A phenylalanine on a loop, followed by a serine, an aspartate and a histidine, is the most distinctive feature of the site studied here. It belongs to a Roadblock/LAMTOR2 domain-containing protein from Methanomicrobiales, and the partner being designed for it is a 76-residue minibinder.

Target sequence: MLKQILNKFLILHDVQAAIVIQENGEIIQSMKSGIMIKEELQEVIATIMLDSKKTAAQFGNASLSMVFVEFSDHFLILGPVMEEFYLVVIAKNTANIGQITYEMKKNQDAIVSLL

That phenylalanine is F71. Leading up to it is a strand, A62 to E70, that alternates greasy and polar residues. Nearby helices offer L41, V44, T47 and I48, then the charged pair D51 and K54, and a second phenylalanine, F59, sits in another loop. The site is therefore mostly hydrophobic, with a few charges and polar groups around it.

Both the structures and the effects on binding described below are computed estimates, and none has been tested in the laboratory.

Starting design: NARREFIEQIFDEEESGNSLPFPFEGRDERDGKPVPPILRIFLDNPSDDDNDDDDEVYANMRRIVQAIFKSGLFRR

Predicted starting complex, target first:
Amino acid sequence: MLKQILNKFLILHDVQAAIVIQENGEIIQSMKSGIMIKEELQEVIATIMLDSKKTAAQFGNASLSMVFVEFSDHFLILGPVMEEFYLVVIAKNTANIGQITYEMKKNQDAIVSLL
Amino acid sequence: NARREFIEQIFDEEESGNSLPFPFEGRDERDGKPVPPILRIFLDNPSDDDNDDDDEVYANMRRIVQAIFKSGLFRR
């Protein structure tokens, strides 16, 4: 069930991975095409989650909406799904960011229902 | 829905001290130097308080980008 939802991201143009990850760094489910998810990437994702939550807390516990990290040929989009669970999408820089973020928001409740 | 956006980028300066590979191995080949990451954080419904200490926000974001550089993801 969760794999089917994550596959909706992999069929989008130039999306290479979709990952549901817990704040403690545990990958709940990943779907990927043509890339390897190395432990260094998991550590960076964990750092992003932790420090972004700290940033939100500076504003009266405002909620984190989305984090984007852009590299030269790729970007990483991280969005919360529910408390302590995040959806991460990795794509080539030619991907449609608006389409990806729309699908992340659209499928949020369905992902929550499976956790 | 109220939203705030924060943007931070670290350029490859001598003080960063590293030539880092992309997380996806060798895809940063323009001019042979790594392209610095751009970090954007979006928040929903920040409080209505008058705290606008943006310096702390950018300090937190700089730590994130520095952690990316130091993680080894961008190292050869």

The starting design had no confidently modeled position on the target, so its own contacts could not be read. Each step below was compared with the working design, meaning the best one so far.

## Step 1: I38D

This step put an aspartate in place of I38, in the binder's second strand. The mutation was predicted to diminish binding, and the starting design stayed the working design. Neither version was placed confidently on the target, so contacts cannot explain the result. One inference is that aspartate, charged and a poor strand former, suited a strand less well than isoleucine.

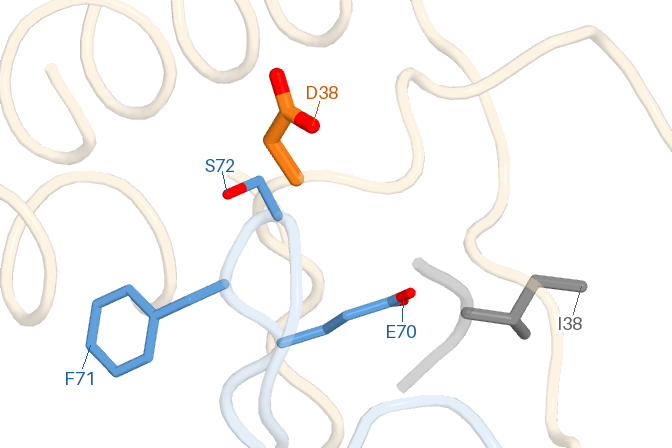
I38D, with the old side chain gray, the new one orange and target residues E70, F71 and S72 blue; the old binder is laid onto the new pose. Dashes in these pictures mark polar contacts in a single prediction; only those that persist from model to model count as bonds in the text.

## Step 2: R76L

Here the binder's last residue, R76, became leucine. The mutation outperformed the starting design in silico and was carried forward. R76 had no readable contact, whereas L76 rested against the target's H74 in a pose that could now be interpreted. Probably a greasy side chain suited this spot better than a charged one.

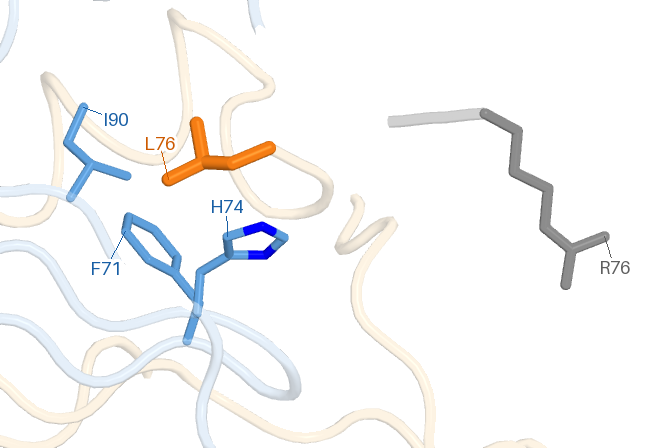
R76L at the end of the binder, with target residues F71, H74 and I90; the old binder is laid onto the new pose.

## Step 3: R4Y, L39I and A67P

Three mutations came together: R4Y in the first helix, L39I in the second strand and A67P in the second helix. Predicted affinity fell, and the working design was kept. Before the change, R4 lightly touched the target's F59, L39 brushed V67, F68 and V69, and A67 packed against T47. Afterward, the model gave no reliable placement, so all of these contacts became unreadable. Proline tends to disrupt helices, which may have hurt at position 67, but the three effects cannot be separated.

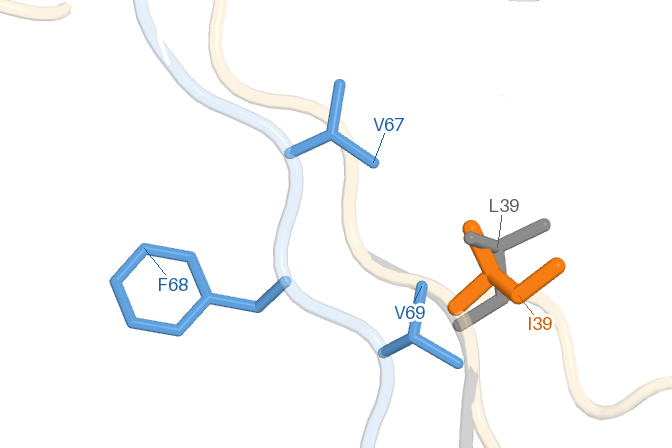
L39I in the binder's second strand, with target residues V67, F68 and V69.

## Step 4: R40Y

R40, in the middle of the binder's second strand, was replaced by tyrosine. The predicted effect was negative, and the mutation was dropped. R40 had paired backbone to backbone with the target's F68 while its side chain lay against the same residue. With Y40, the binder was no longer confidently placed. Tyrosine lacks arginine's positive charge, which may have mattered, but no contact in the model shows how.

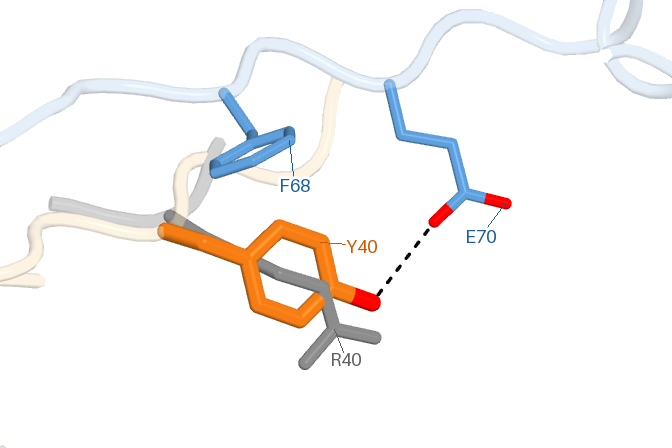
R40Y, with target residues F68 and E70.

## Step 5: P46E, I64V and A67E

This step combined P46E, in a loop, with I64V and A67E, both in the second helix. The result was a large predicted loss, so the working design did not change. P46 had packed on the target's F59, I64 on T47, I48 and D51, and A67 on T47. None of these contacts could be confirmed in the variant, whose position was uncertain. The likeliest reason is that two new negative charges replaced nonpolar residues at packed positions, though the shortened side chain at 64 may have contributed.

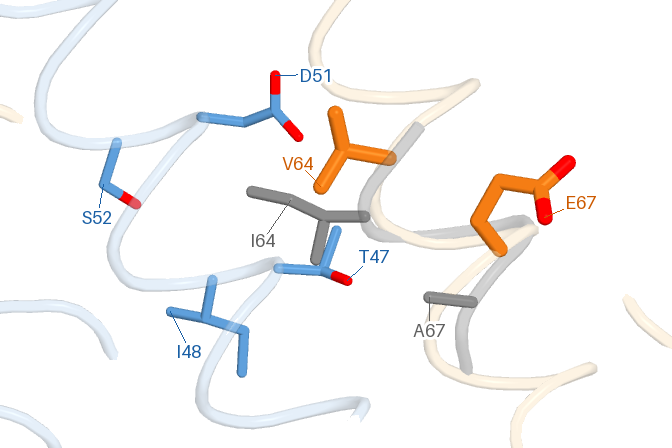
I64V and A67E, with target residues T47, I48, D51 and S52; the variant is laid onto the earlier design's pose.

## Step 6: I7L, P37V and F42V

The mutations were I7L in the first helix and P37V and F42V in the second strand. Together they were predicted to boost binding, and all three joined the working design. Position 7 had no lasting contact with the target before or after. At 37, proline's packing on the target's F71 gave way to lighter valine contacts with V69, E70 and F71. V42 kept the backbone hydrogen bonds with S65 and M66, and its side chain reached S65 and F68 as well as M66. Valine is at home in strands, so that may have helped at both strand positions, but no single mutation can claim the gain.

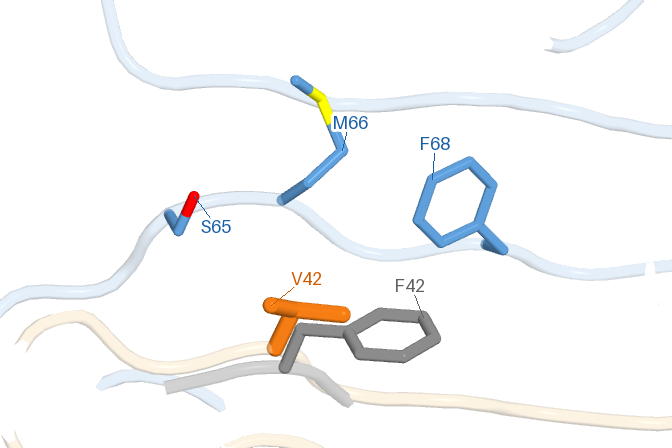
F42V, with target residues S65, M66 and F68.

## Step 7: V37R, D50H and R63H

Three mutations were tried: V37R in the second strand, D50H in a loop and R63H in the second helix. The set underperformed badly in silico and was rejected. R37 gained backbone hydrogen bonding and packing with the target's E70, but its contacts with V69 and F71 were gone. H50 lost the light touches that D50 had made on A57, Q58 and G60. R63 had formed a salt bridge with D51; H63 kept a hydrogen bond to D51 and added packing on T47. Losing that salt bridge is a plausible cause, though the other two mutations could share the blame.

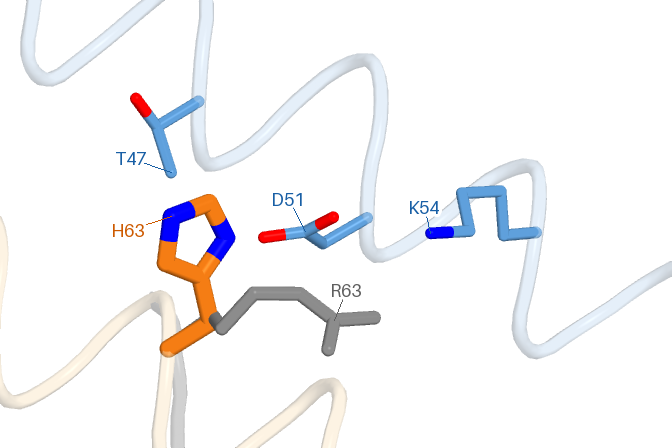
R63H, with target residues T47, D51 and K54.

## Step 8: L43Q

L43, in the second strand, was exchanged for glutamine. Predicted affinity was essentially unchanged, and the working design kept its leucine. L43 had packed on the target's A56, F59, A62 and L64, and Q43 held all of these except L64. Glutamine is similar in length to leucine, which may be why most of the packing survived despite the added polarity.

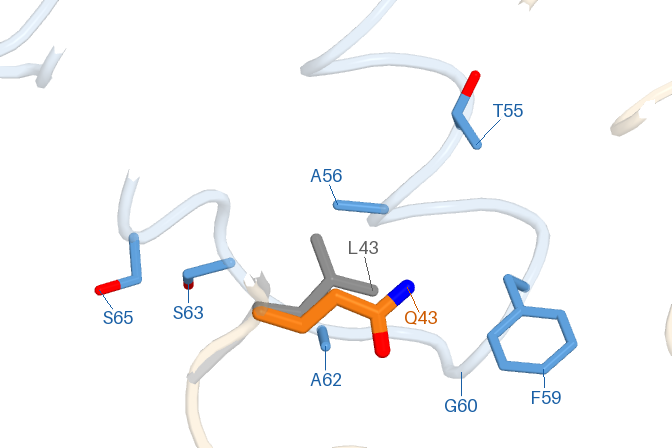
L43Q, with target residues T55, A56, F59, G60, A62, S63 and S65.

## Step 9: L76Y

The leucine at the binder's end was replaced by tyrosine. This was predicted to diminish binding strongly, so L76 stayed. L76 had been packing on the target's F71 and H74, while Y76 settled into no steady contact at all. The bulkier, more polar side chain probably fitted poorly beside them.

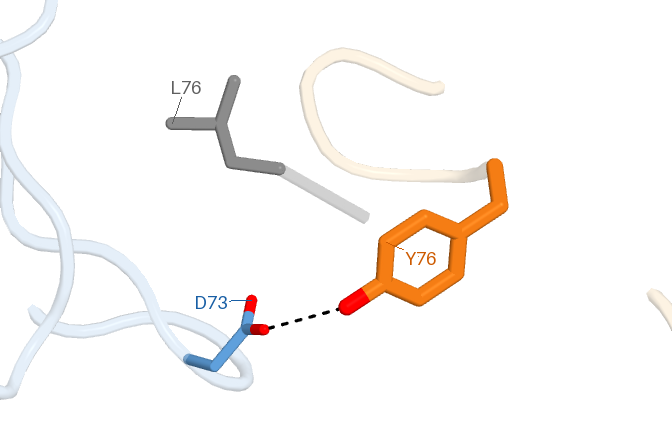
L76Y, with target residue D73; the old binder is laid onto the new pose.

## Step 10: P36N, L73N and L76F

This step joined P36N, in the second strand, to L73N and L76F in the binder's final loop. It brought a large predicted loss, and nothing was carried forward. Position 36 touched the target's E70, F71 and S72 lightly in both versions. L73 had packed on L41, V44 and F71, whereas N73 held on to L41, picked up K38 and lost the other two. F76 kept F71 and H74 and also reached the target's own L76 and I90. Polar asparagine was probably a poor substitute for leucine in the greasy surroundings of position 73, but the step does not isolate it.

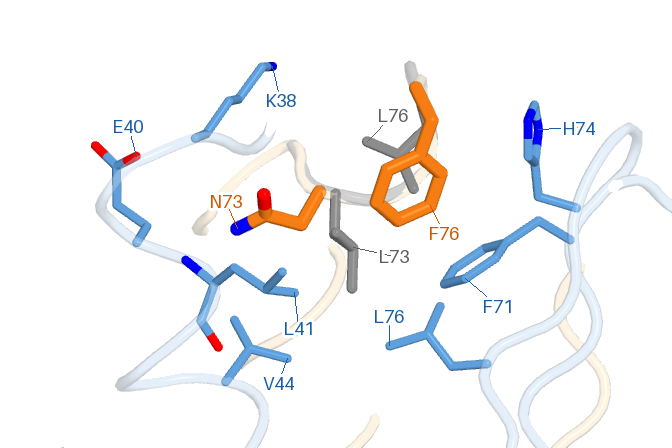
L73N and L76F, with target residues K38, E40, L41, V44, F71, H74 and L76.

## Step 11: L76F

Now the phenylalanine at position 76 was tested by itself. It underperformed the working design in silico, and L76 was retained. F76 still packed on the target's F71 and H74 and added I90, so the contacts alone do not explain the loss. The larger, more rigid ring may carry a cost that the contacts do not reveal.

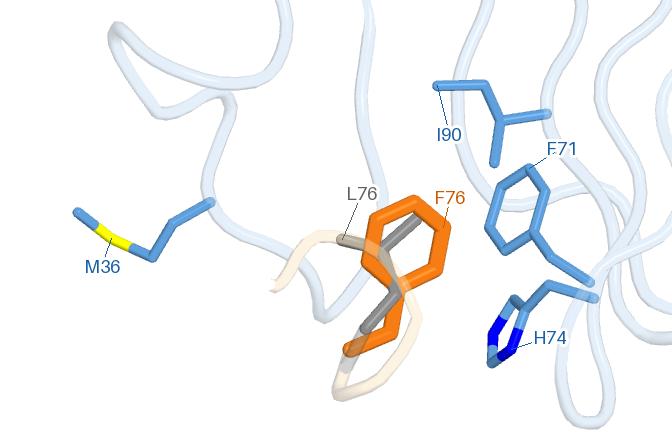
L76F, with target residues M36, F71, H74 and I90.

## Step 12: R63K

At position 63 in the second helix, lysine replaced arginine, one positive charge for another. Even so, predicted affinity fell sharply, and R63 was kept. R63 had packed on the target's D51 and formed a salt bridge with it. K63 still packed there, but the salt bridge was missing, and its charge remained close to the like-charged K54. Loss of the salt bridge is the likeliest explanation, as charge alone did not preserve it.

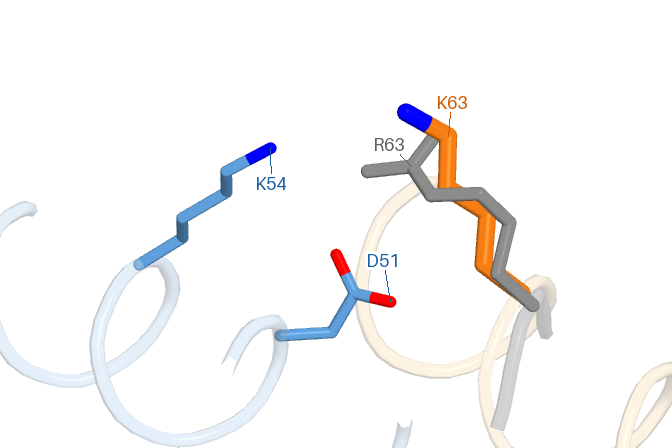
R63K, with target residues D51 and K54.

## Step 13: F74Y

F74, in the binder's final loop, became tyrosine, which adds a hydroxyl to the ring. The predicted effect was positive, and Y74 entered the working design. The ring still packed on the target's F71, although a hydrogen bond from the binder's backbone to S72 disappeared. Elsewhere, the binder's V37 and I68 now packed on F71 too. That fuller hydrophobic cover may account for the gain, since the contacts of Y74 itself do not.

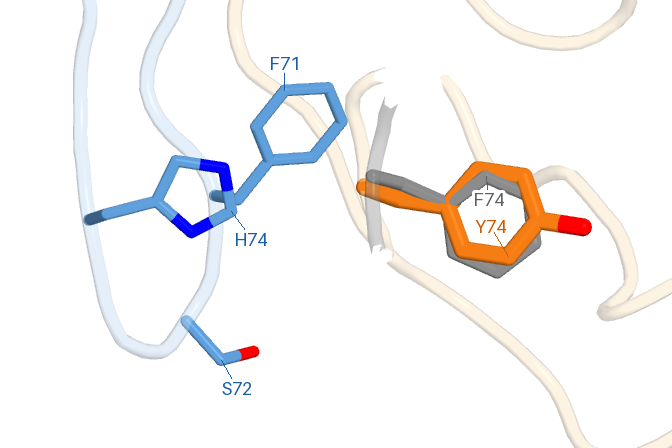
F74Y, with target residues F71, S72 and H74.

## Step 14: D52P, N60Q and A67L

The mutations were D52P in a loop and N60Q and A67L in the second helix. As a set they produced a predicted gain, and all three were carried forward. D52 had made no lasting contact, while P52 packed on the target's Q58 and F59. N60 had only grazed D51, K54 and T55; Q60 formed hydrogen bonds to T55 and Q58. A67's faint contact with V44 and T47 became proper packing with L67. Longer or greasier side chains seem to have reached more of the target, but the step cannot show which one mattered most.

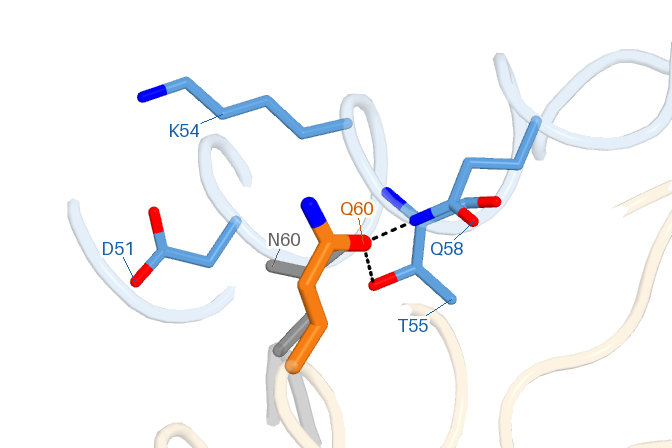
N60Q, with target residues D51, K54, T55 and Q58.

## Step 15: F6E, E15Y and R40Y

R40Y returned, this time alongside F6E in the first helix and E15Y in a loop. The combination was predicted to weaken binding, and the working design stood. E6 lightly touched the target's N96, I97 and G98, and Y15 packed on M66 and K105, where neither original residue had held a steady contact. Y40 kept both the backbone pairing and the packing with F68. The contacts at the mutated positions therefore do not explain the loss, though the binder's V42, D44 and L73 each lost some packing.

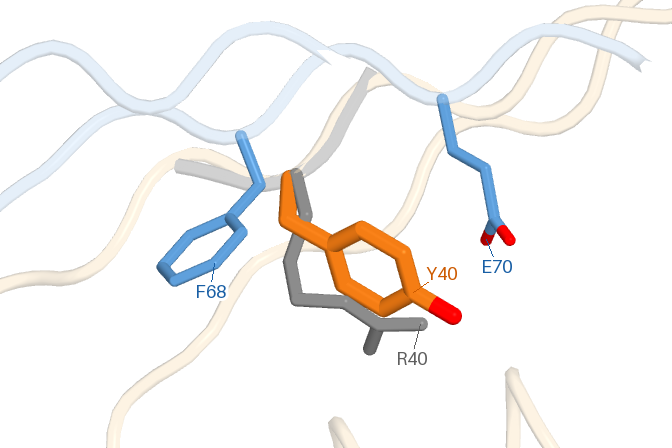
R40Y, with target residues F68 and E70.

## Step 16: I41H, L43V and I64H

The mutations were I41H and L43V in the second strand and I64H in the second helix. The predicted loss was large, and none was kept. H41 packed on the target's S52 and T55 as I41 had, added L64 and V67, and hydrogen-bonded to S52. V43 retained its contacts with A56, F59 and A62, and H64 packed on D51 and S52. Meanwhile, the binder's P52 lost its packing on Q58 and F59. Replacing two greasy isoleucines with polar histidines may have cost more than the new contacts returned.

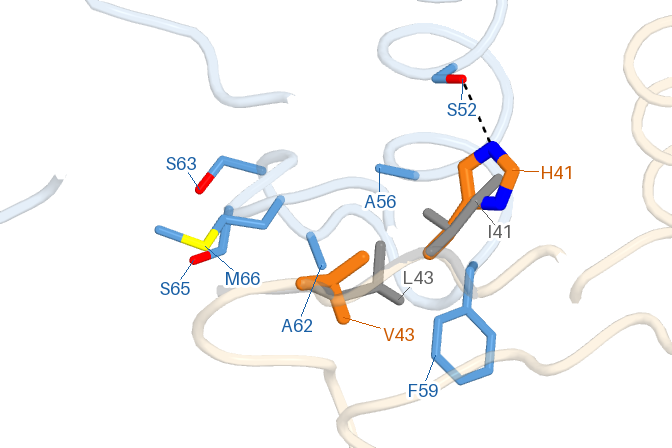
I41H and L43V, with target residues S52, A56, F59, A62, S63, S65 and M66.

## The final design

The working design from step 14 finished as the best of the run, with a large predicted improvement over the start and a confidently modeled interface.

Final design: NARREFLEQIFDEEESGNSLPFPFEGRDERDGKPVPVILRIVLDNPSDDDNPDDDEVYAQMRRIVQLIFKSGLYRL

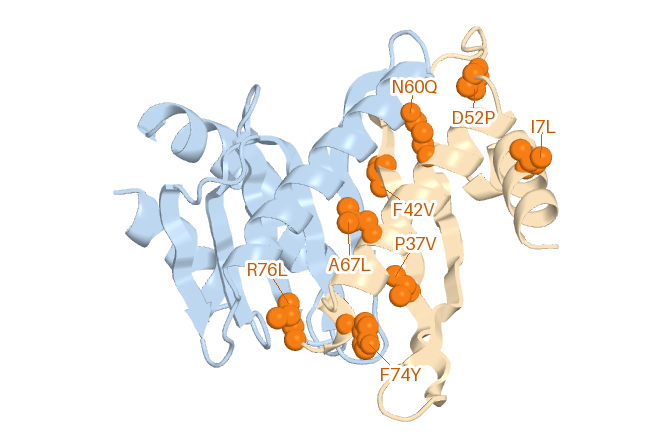
The whole final complex, with the target pale blue, the binder pale orange and the side chains that differ from the start shown as orange spheres.

## What this target wants from a binder

The predictions favor a binder strand laid along the target's S63 to E70. In the final model, the backbones of I38, R40, V42 and D44 pair with that stretch, so these positions need residues comfortable in a strand. Aspartate at 38 was predicted to hurt. Arginine is the safer choice at 40: tyrosine did worse alone and again in a group, even when its contacts survived.

Around F71, the model favors greasy or aromatic cover from V37, I68, L73 and Y74. At the neighboring position 76, leucine beat arginine, tyrosine and phenylalanine, so more bulk or more contact is not automatically better.

Against the helices, I41, I64 and L67 supply hydrophobic packing. Polar or charged replacements there appeared only in losing groups, so avoiding them is sensible but not proven. Position 43 is more forgiving, as glutamine matched leucine. Near F59 and Q58, P52 and Q60 look useful, though they arrived together with L67.

Finally, R63 is worth keeping. Both lysine alone and histidine in a group brought large predicted losses, and both lacked the salt bridge to D51. That bridge is not among the final model's listed contacts, however, so the preference for arginine is firmer than the explanation for it.